Scientist: The target is 4-hydroxybenzoyl-CoA thioesterase from Aromatoleum: MPRIKVELPERFSFAIEIPVQALHINGAGHVDNAQMVVLISGAREAFFVGLGYNQNNVEGLGTVITDAAFQYMSEAFEGETLVFRLAANDFNRYGGDIVCRVSERESGREVARAKLGFVFFDYTTRKVAPIPPRFLERVAAA

The starting minibinder is: ESKVTITVDLEINEDGNLDVTITFRDKKTGEVLNEIEAELAKGEQLLVIIYFEGEAYPVTVSFH

Predicted structure:
């Protein structure tokens, strides 16, 4: 039972496993906080790929991060495998949130959570653009 | 030159965890741009970043 609210959805629509490697480890012997941000960013990219897009081309629009919250809950170590579970929710006219829960695969230990606010952006007009209805349809079907 | 006012409210709750509220306001208008609520267990850390008018505003909270 989570004691901590980075707001989690009822279900996650996407998951990816990433093994912890030596390059992720800081001098104290655990996954560096900055490397966790890199890993979560990669999982977000995979989330869009899983919908049939990429984060720079969703129905002709890009995505831009507007805010981020990262909660570091426990340490992860080389040799462990992390499970990144993602969902998109809290949609508005221009975007929404990507929520990520990170756990260690074997123990289920919660390692981190993230919430990444984003908007759609039209690079040809250089303006924020409305959320594409087809994106919403694909997220709902996932 | 900061364009954002940041308020951090911290309180130890009855479970011994740290309740955190971080409020980001437009300095000119007073409008709330974003508000983050979190509960940290001892040893946990929180990093929040907002982007406003081309600049990043990071806040870190650690519960020791």
């Amino acid at each position: 039972m989570p004691r901590i609210k980075v707001e989690l959805p009822e279900r996650f629509s996407f998951a990816i496993e990433i093994p912890v490697q030596a390059l992720h480890i800081n001098g104290a012997g655990h996954v560096d906080n900055a490397q966790m941000v890199v890993l979560i960013s990669g999982a977000r990219e995979a989330f869009f790929v899983g919908l049939g897009y990429n984060q720079n081309n969703v129905e002709g629009l890009g995505t831009v991060i507007t805010d981020a919250a990262f909660q570091y809950m426990s340490e992860a170590f080389e040799g462990e495998t992390l499970v990144f579970r993602l969902a998109a929710n809290d949609f508005n006219r221009y975007g929404g949130d990507i929520v990520c829960r990170v756990s260690e695969r074997e123990s289920g230990r919660e390692v981190a959570r993230a919430k990444l606010g984003f908007v759609f952006f039209d690079y040809t007009t250089r303006k924020v653009a409305p959320i594409p209805p087809r994106f919403l349809e694909r997220v709902a079907a996932a | 030159e900061s364009k954002v006012t940041i308020t951090v409210d911290l309180e130890i709750n009855e479970d011994g965890n740290l309740d955190v509220t971080i409020t980001f306001r437009d300095k000119k208008t007073g409008e709330v741009l974003n508000e983050i609520e979190a509960e940290l267990a001892k040893g946990e850390q929180l990093l929040v970043i907002i982007y406003f008018e081309g600049e990043a505003y990071p806040v870190t909270v650690s519960f020791h």

All structures and outcomes here are computed predictions, judged at the binding interface, rather than measurements.

What does p.Leu46Lys do in the first round? The binder's Leu46 rests against target Gln71.

Colleague: It ranks far lower, and no reliable bound arrangement emerges. A charged lysine probably disrupts packing that leucine supports. The starting design remains the template.

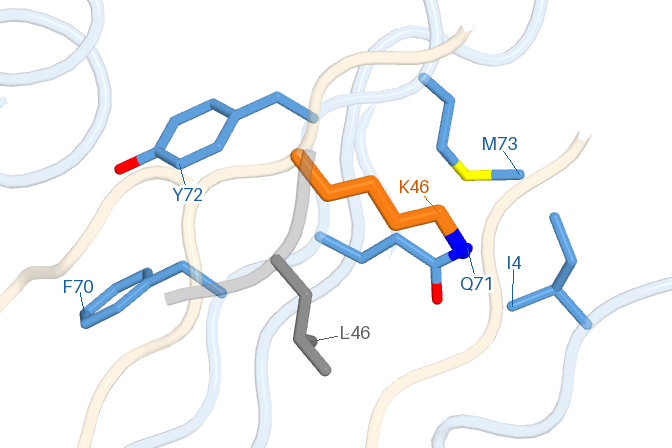
Binder p.Leu46Lys overlaid on the earlier pose near target Phe70 and Gln71, with the old side chain gray, the new orange and target residues blue. In every panel, a dashed line is a polar contact in that particular model; the discussion ignores those that don't recur across predictions.

Scientist: What about p.Leu40Val, p.Leu46Phe and p.Leu47Tyr together? Leu40 and Leu46 touch target Gln71, while Leu47 lies against target Phe70 and hydrogen-bonds to its backbone.

Colleague: The trio comes out far behind in the prediction. The binder's placement becomes uncertain, and no single mutation can be blamed.

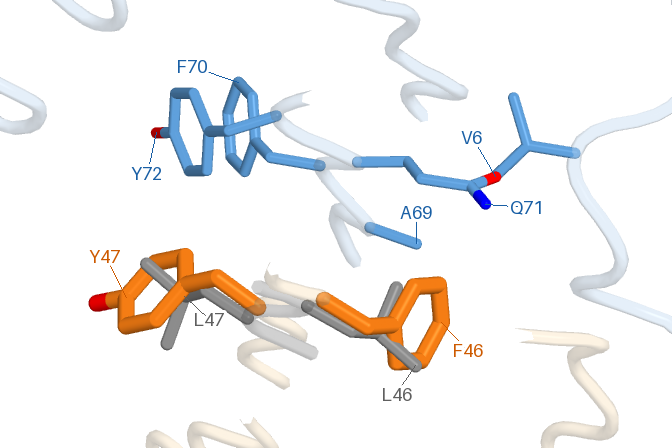
Binder p.Leu47Tyr and p.Leu46Phe near target Phe70, Gln71 and Tyr72.

Scientist: And p.Ala38Val? Ala38, on the binder's third strand, has no consistent target contact.

Colleague: That ranks higher and becomes the template. Valine grazes target Val6 and Gln71. Its branched side chain favors strands, so it may steady this one while adding a little packing.

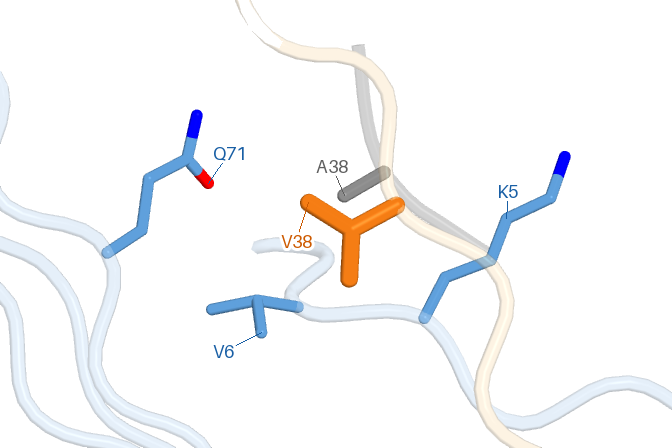
Binder p.Ala38Val near target Lys5, Val6 and Gln71.

Scientist: Next is p.Leu47Thr, on the fourth strand, where leucine meets target Phe70 through both backbone and side chain.

Colleague: The modelled interaction gets weaker. Threonine keeps the backbone bond but loses the packing, probably because it is too short and polar to cover the aromatic ring.

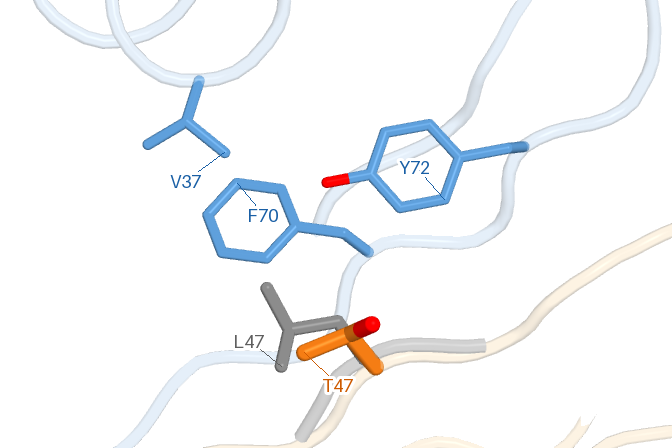
Binder p.Leu47Thr near target Val37, Phe70 and Tyr72.

Scientist: How does p.Leu40Phe fare, replacing a leucine that leans on target Gln71?

Colleague: It is far inferior by the score. Phenylalanine makes no lasting target contact, and binder Glu39 loses its backbone hydrogen bond to Gln71. The ring may be too bulky, displacing this stretch.

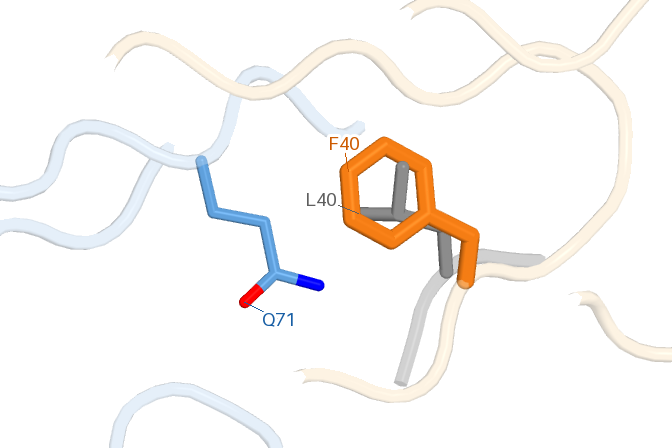
Binder p.Leu40Phe near target Gln71.

Scientist: What does p.Leu46Lys do on the Val38 template, where Leu46 only brushes target Phe70?

Colleague: It again ranks far lower, without a dependable docking position. Such light contact hardly explains that, so leucine may be supporting the binder's own fold.

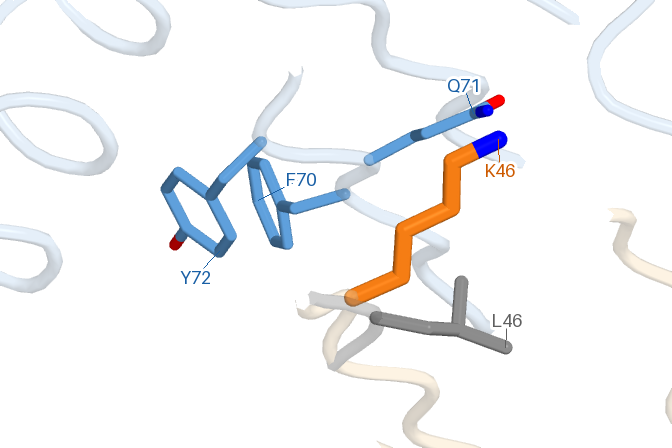
Binder p.Leu46Lys overlaid on the earlier pose near target Phe70, Gln71 and Tyr72.

Scientist: Consider p.Glu37Ile, p.Leu46Ile and p.Ile49Thr. Glu37 packs and forms a salt bridge with target Arg3, and pairs backbones with target Ile4. Leu46 brushes target Phe70, and Ile49 pairs backbones with target Ala68.

Colleague: The modelled interaction gets much weaker. Both backbone pairings survive and Ile46 touches target Gln71, but the Arg3 contacts vanish. That loss or the polar threonine could contribute, though this round cannot separate the three.

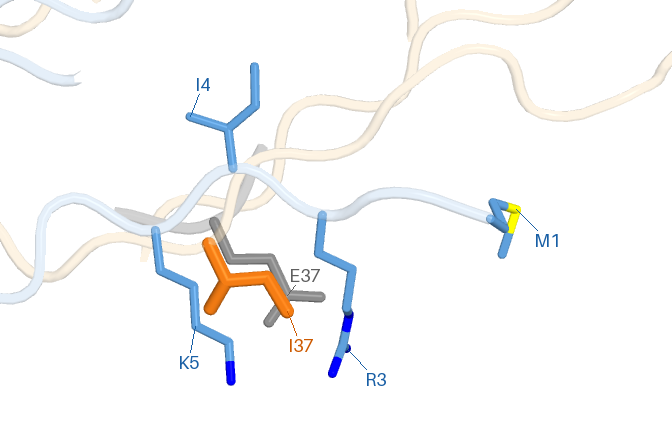
Binder p.Glu37Ile near target Arg3, Ile4 and Lys5.

Scientist: What about p.Gly43Asp? That glycine has no regular contact with the target.

Colleague: The ranking is essentially unchanged, so the template keeps glycine. Aspartate finds no partner on the target either.

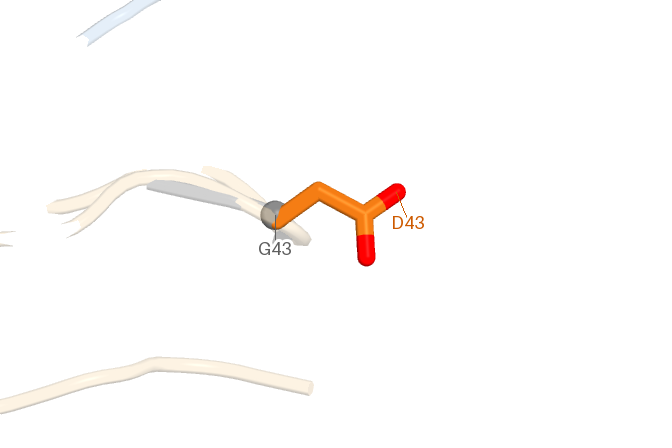
Binder p.Gly43Asp, with no target residue close enough to draw.

Scientist: And p.Glu37Phe, replacing the glutamate that engages target Arg3 and Ile4?

Colleague: It comes out about level, and Glu37 stays. The ring lies against target Arg3 and Lys5, and the backbone bonds to Ile4 and Lys5. These contacts may offset the lost salt bridge, which appears dispensable.

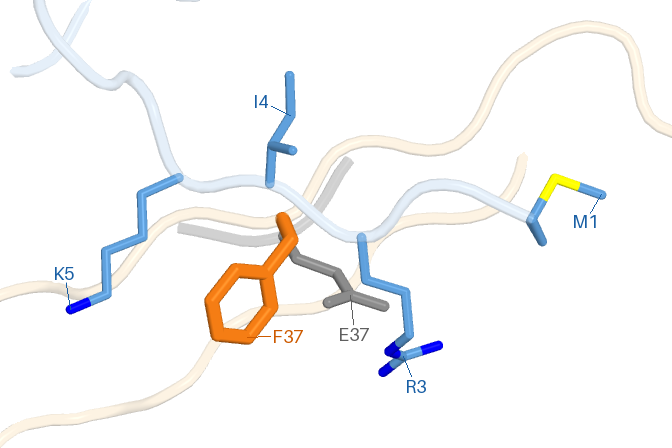
Binder p.Glu37Phe near target Arg3, Ile4 and Lys5.

Scientist: The next round is p.Glu44Asn. Glu44 hydrogen-bonds to target Gln71 and sits against target Met73.

Colleague: It is inferior by the score. Asparagine retains both contacts, so they don't explain the drop. Perhaps the shorter side chain makes them with poorer geometry.

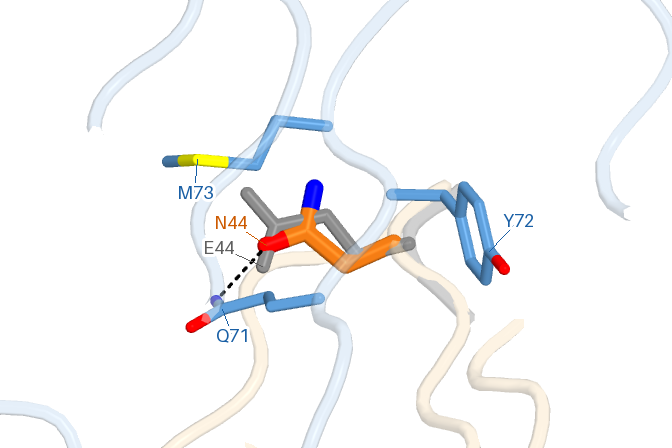
Binder p.Glu44Asn near target Gln71, Tyr72 and Met73.

Scientist: What happens with p.Ile50Arg, where isoleucine rests on target Asp67?

Colleague: The modelled interaction gets stronger, and Arg50 joins the template. It forms a salt bridge with Asp67, which probably suits that negative charge better than a hydrocarbon neighbor does.

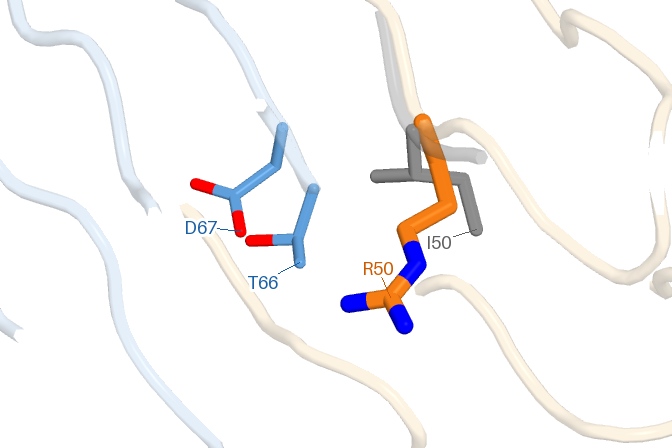
Binder p.Ile50Arg near target Thr66 and Asp67.

Scientist: Then p.Tyr51Phe? Tyr51 covers target Ile65 and Thr66 and pairs backbones with Thr66.

Colleague: It ranks about the same and isn't adopted in this round. Phenylalanine preserves all those contacts, suggesting the hydroxyl adds little.

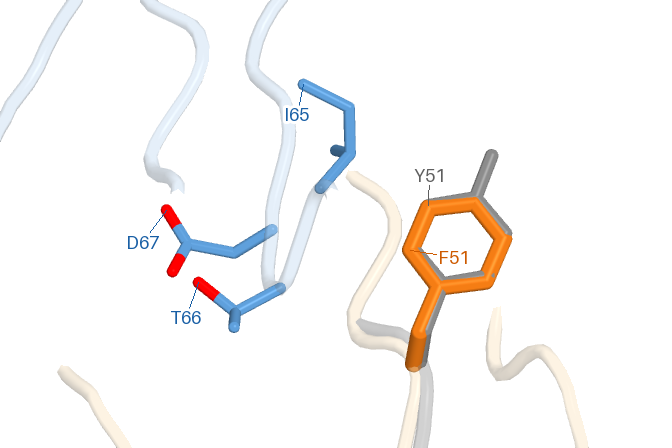
Binder p.Tyr51Phe near target Ile65, Thr66 and Asp67.

Scientist: How about p.Asn13Asp, on the binder's first strand, with no steady partner on the target?

Colleague: It makes no appreciable difference by the score, so Asn13 stays. Aspartate doesn't engage the target either. Binder Glu37 stops packing against target Arg3, apparently at little cost.

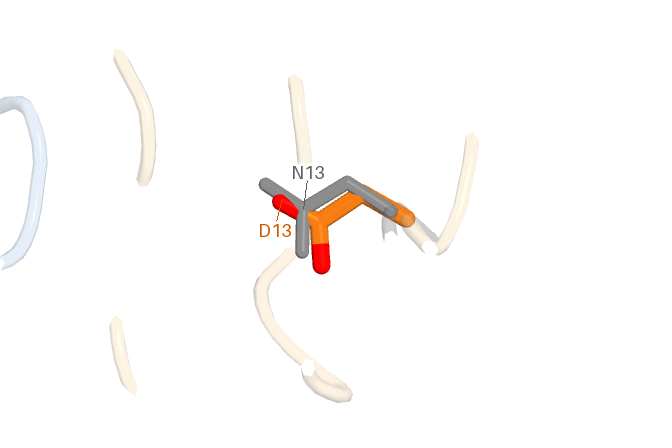
Binder p.Asn13Asp, with no target residue close enough to draw.

Scientist: Now take p.Glu39Arg, p.Glu44Gln and p.Tyr51Phe together. Glu39 bonds through its backbone to target Gln71, Glu44 contacts target Gln71 and Met73, and Tyr51 covers target Ile65 and Thr66.

Colleague: This comes out ahead in the prediction, and all three enter the template. Each position keeps its contacts, and binder Val38 now packs against target Gln71. Since Phe51 alone was neutral, the gain probably involves one or both of the others. Glutamine keeps glutamate's reach, unlike asparagine, but neither mutation is isolated.

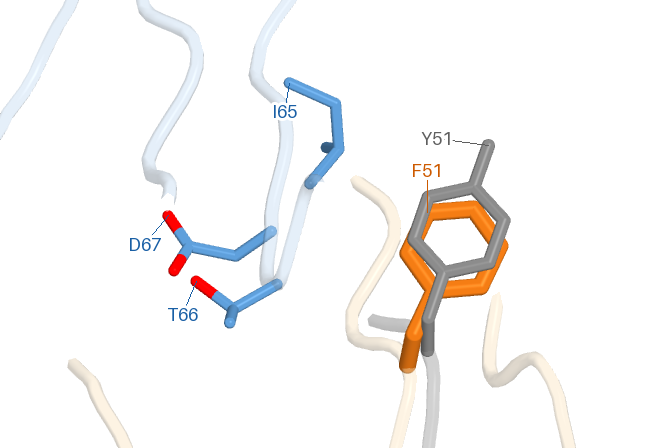
Binder p.Tyr51Phe near target Ile65, Thr66 and Asp67.

Scientist: What about p.Glu35Ser, p.Leu40Ala and p.Phe51Asn? Glu35 skims target Lys5, Leu40 leans on target Gln71, and Phe51 covers target Ile65 and Thr66.

Colleague: The set ranks far lower. Ser35 gains a backbone pairing with target Ile4. Asn51 keeps its Thr66 contacts but trades packing on Ile65 for a hydrogen bond to that residue's backbone. Ala40 scarcely reaches Gln71, which loses binder Val38's packing while gaining Leu46's. Reduced nonpolar coverage plausibly outweighs the new bonds, though the blame can't be divided.

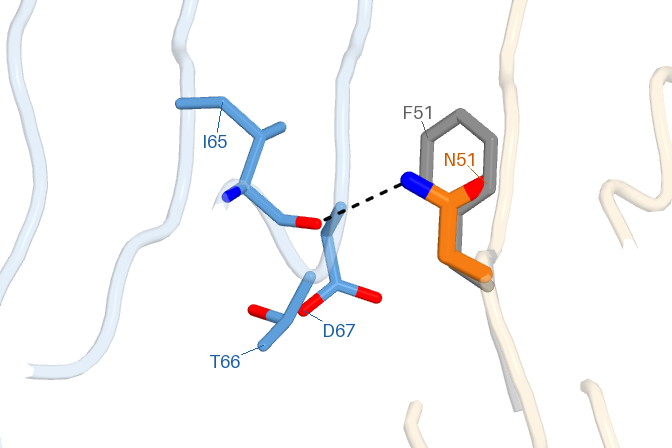
Binder p.Phe51Asn near target Ile65, Thr66 and Asp67.

Scientist: And p.Arg50Tyr, at the salt bridge to target Asp67?

Colleague: It comes out behind in the prediction. Tyrosine only skims target Thr66 and Asp67, and binder Val38 loses its packing on target Gln71. As with isoleucine, the missing positive charge is the likely reason.

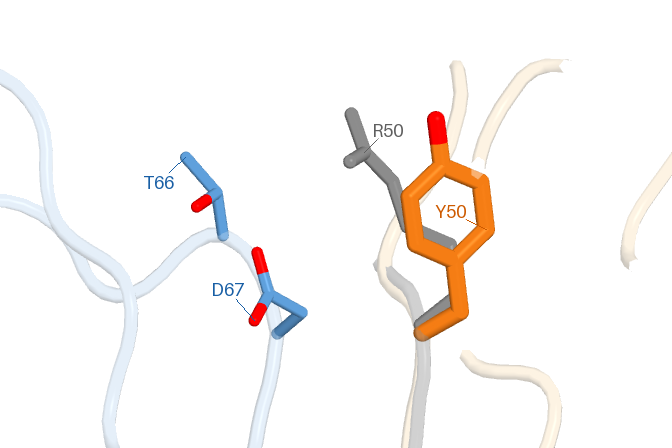
Binder p.Arg50Tyr near target Thr66 and Asp67.

Scientist: What does p.Leu46Ser do? Leu46 now lightly touches target Phe70 and Gln71.

Colleague: It is far inferior by the score, and the binder has no trustworthy placement. Like lysine, serine may remove hydrophobic support for the strand that meets the target.

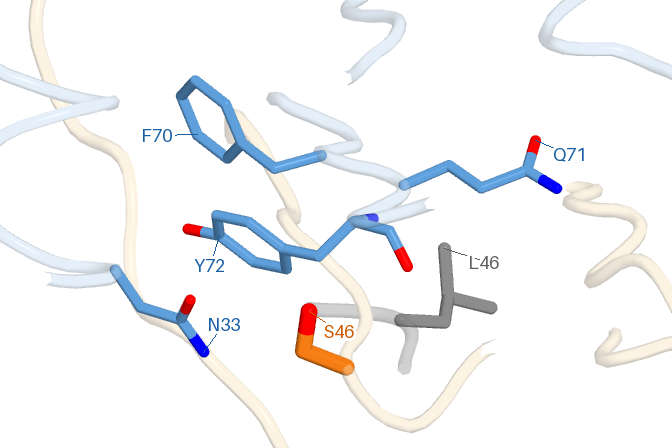
Binder p.Leu46Ser overlaid on the earlier pose near target Phe70, Gln71 and Tyr72.

Scientist: Which design is best overall?

Colleague: The template carrying p.Ala38Val, p.Glu39Arg, p.Glu44Gln, p.Ile50Arg and p.Tyr51Phe. It ranks far higher than the start, and its interface is confidently predicted: ESKVTITVDLEINEDGNLDVTITFRDKKTGEVLNEIEVRLAKGQQLLVIRFFEGEAYPVTVSFH

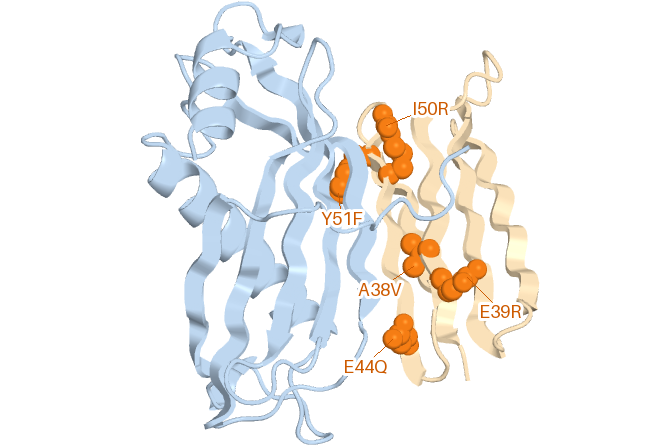
The final complex, with the target pale blue, the binder pale orange and side chains that differ from the start as orange spheres.

Scientist: So what does this target want from a binder?

Colleague: The predictions favor a strand running alongside the target's own, with binder residues 45, 47, 49 and 51 pairing backbones with target Tyr72, Phe70, Ala68 and Thr66. Along it, they favor leucine at 47 against Phe70, positively charged arginine at 50 opposite Asp67, and an aromatic ring at 51 over Ile65. Position 44 seems to need a long polar side chain, glutamine or glutamate, for Gln71 and Met73.

On the neighboring strand, they favor Val38 and Leu40 around target Gln71, which also bonds to the backbone at 39. Position 37 accepts glutamate or phenylalanine beside the target's N-terminal loop. Positions 13 and 43 tolerate aspartate without benefit.

The predictions argue against lysine or serine in place of Leu46, despite its light contact, and against phenylalanine at 40, shorter polar residues at 44 or 47, and losing the charge at 50.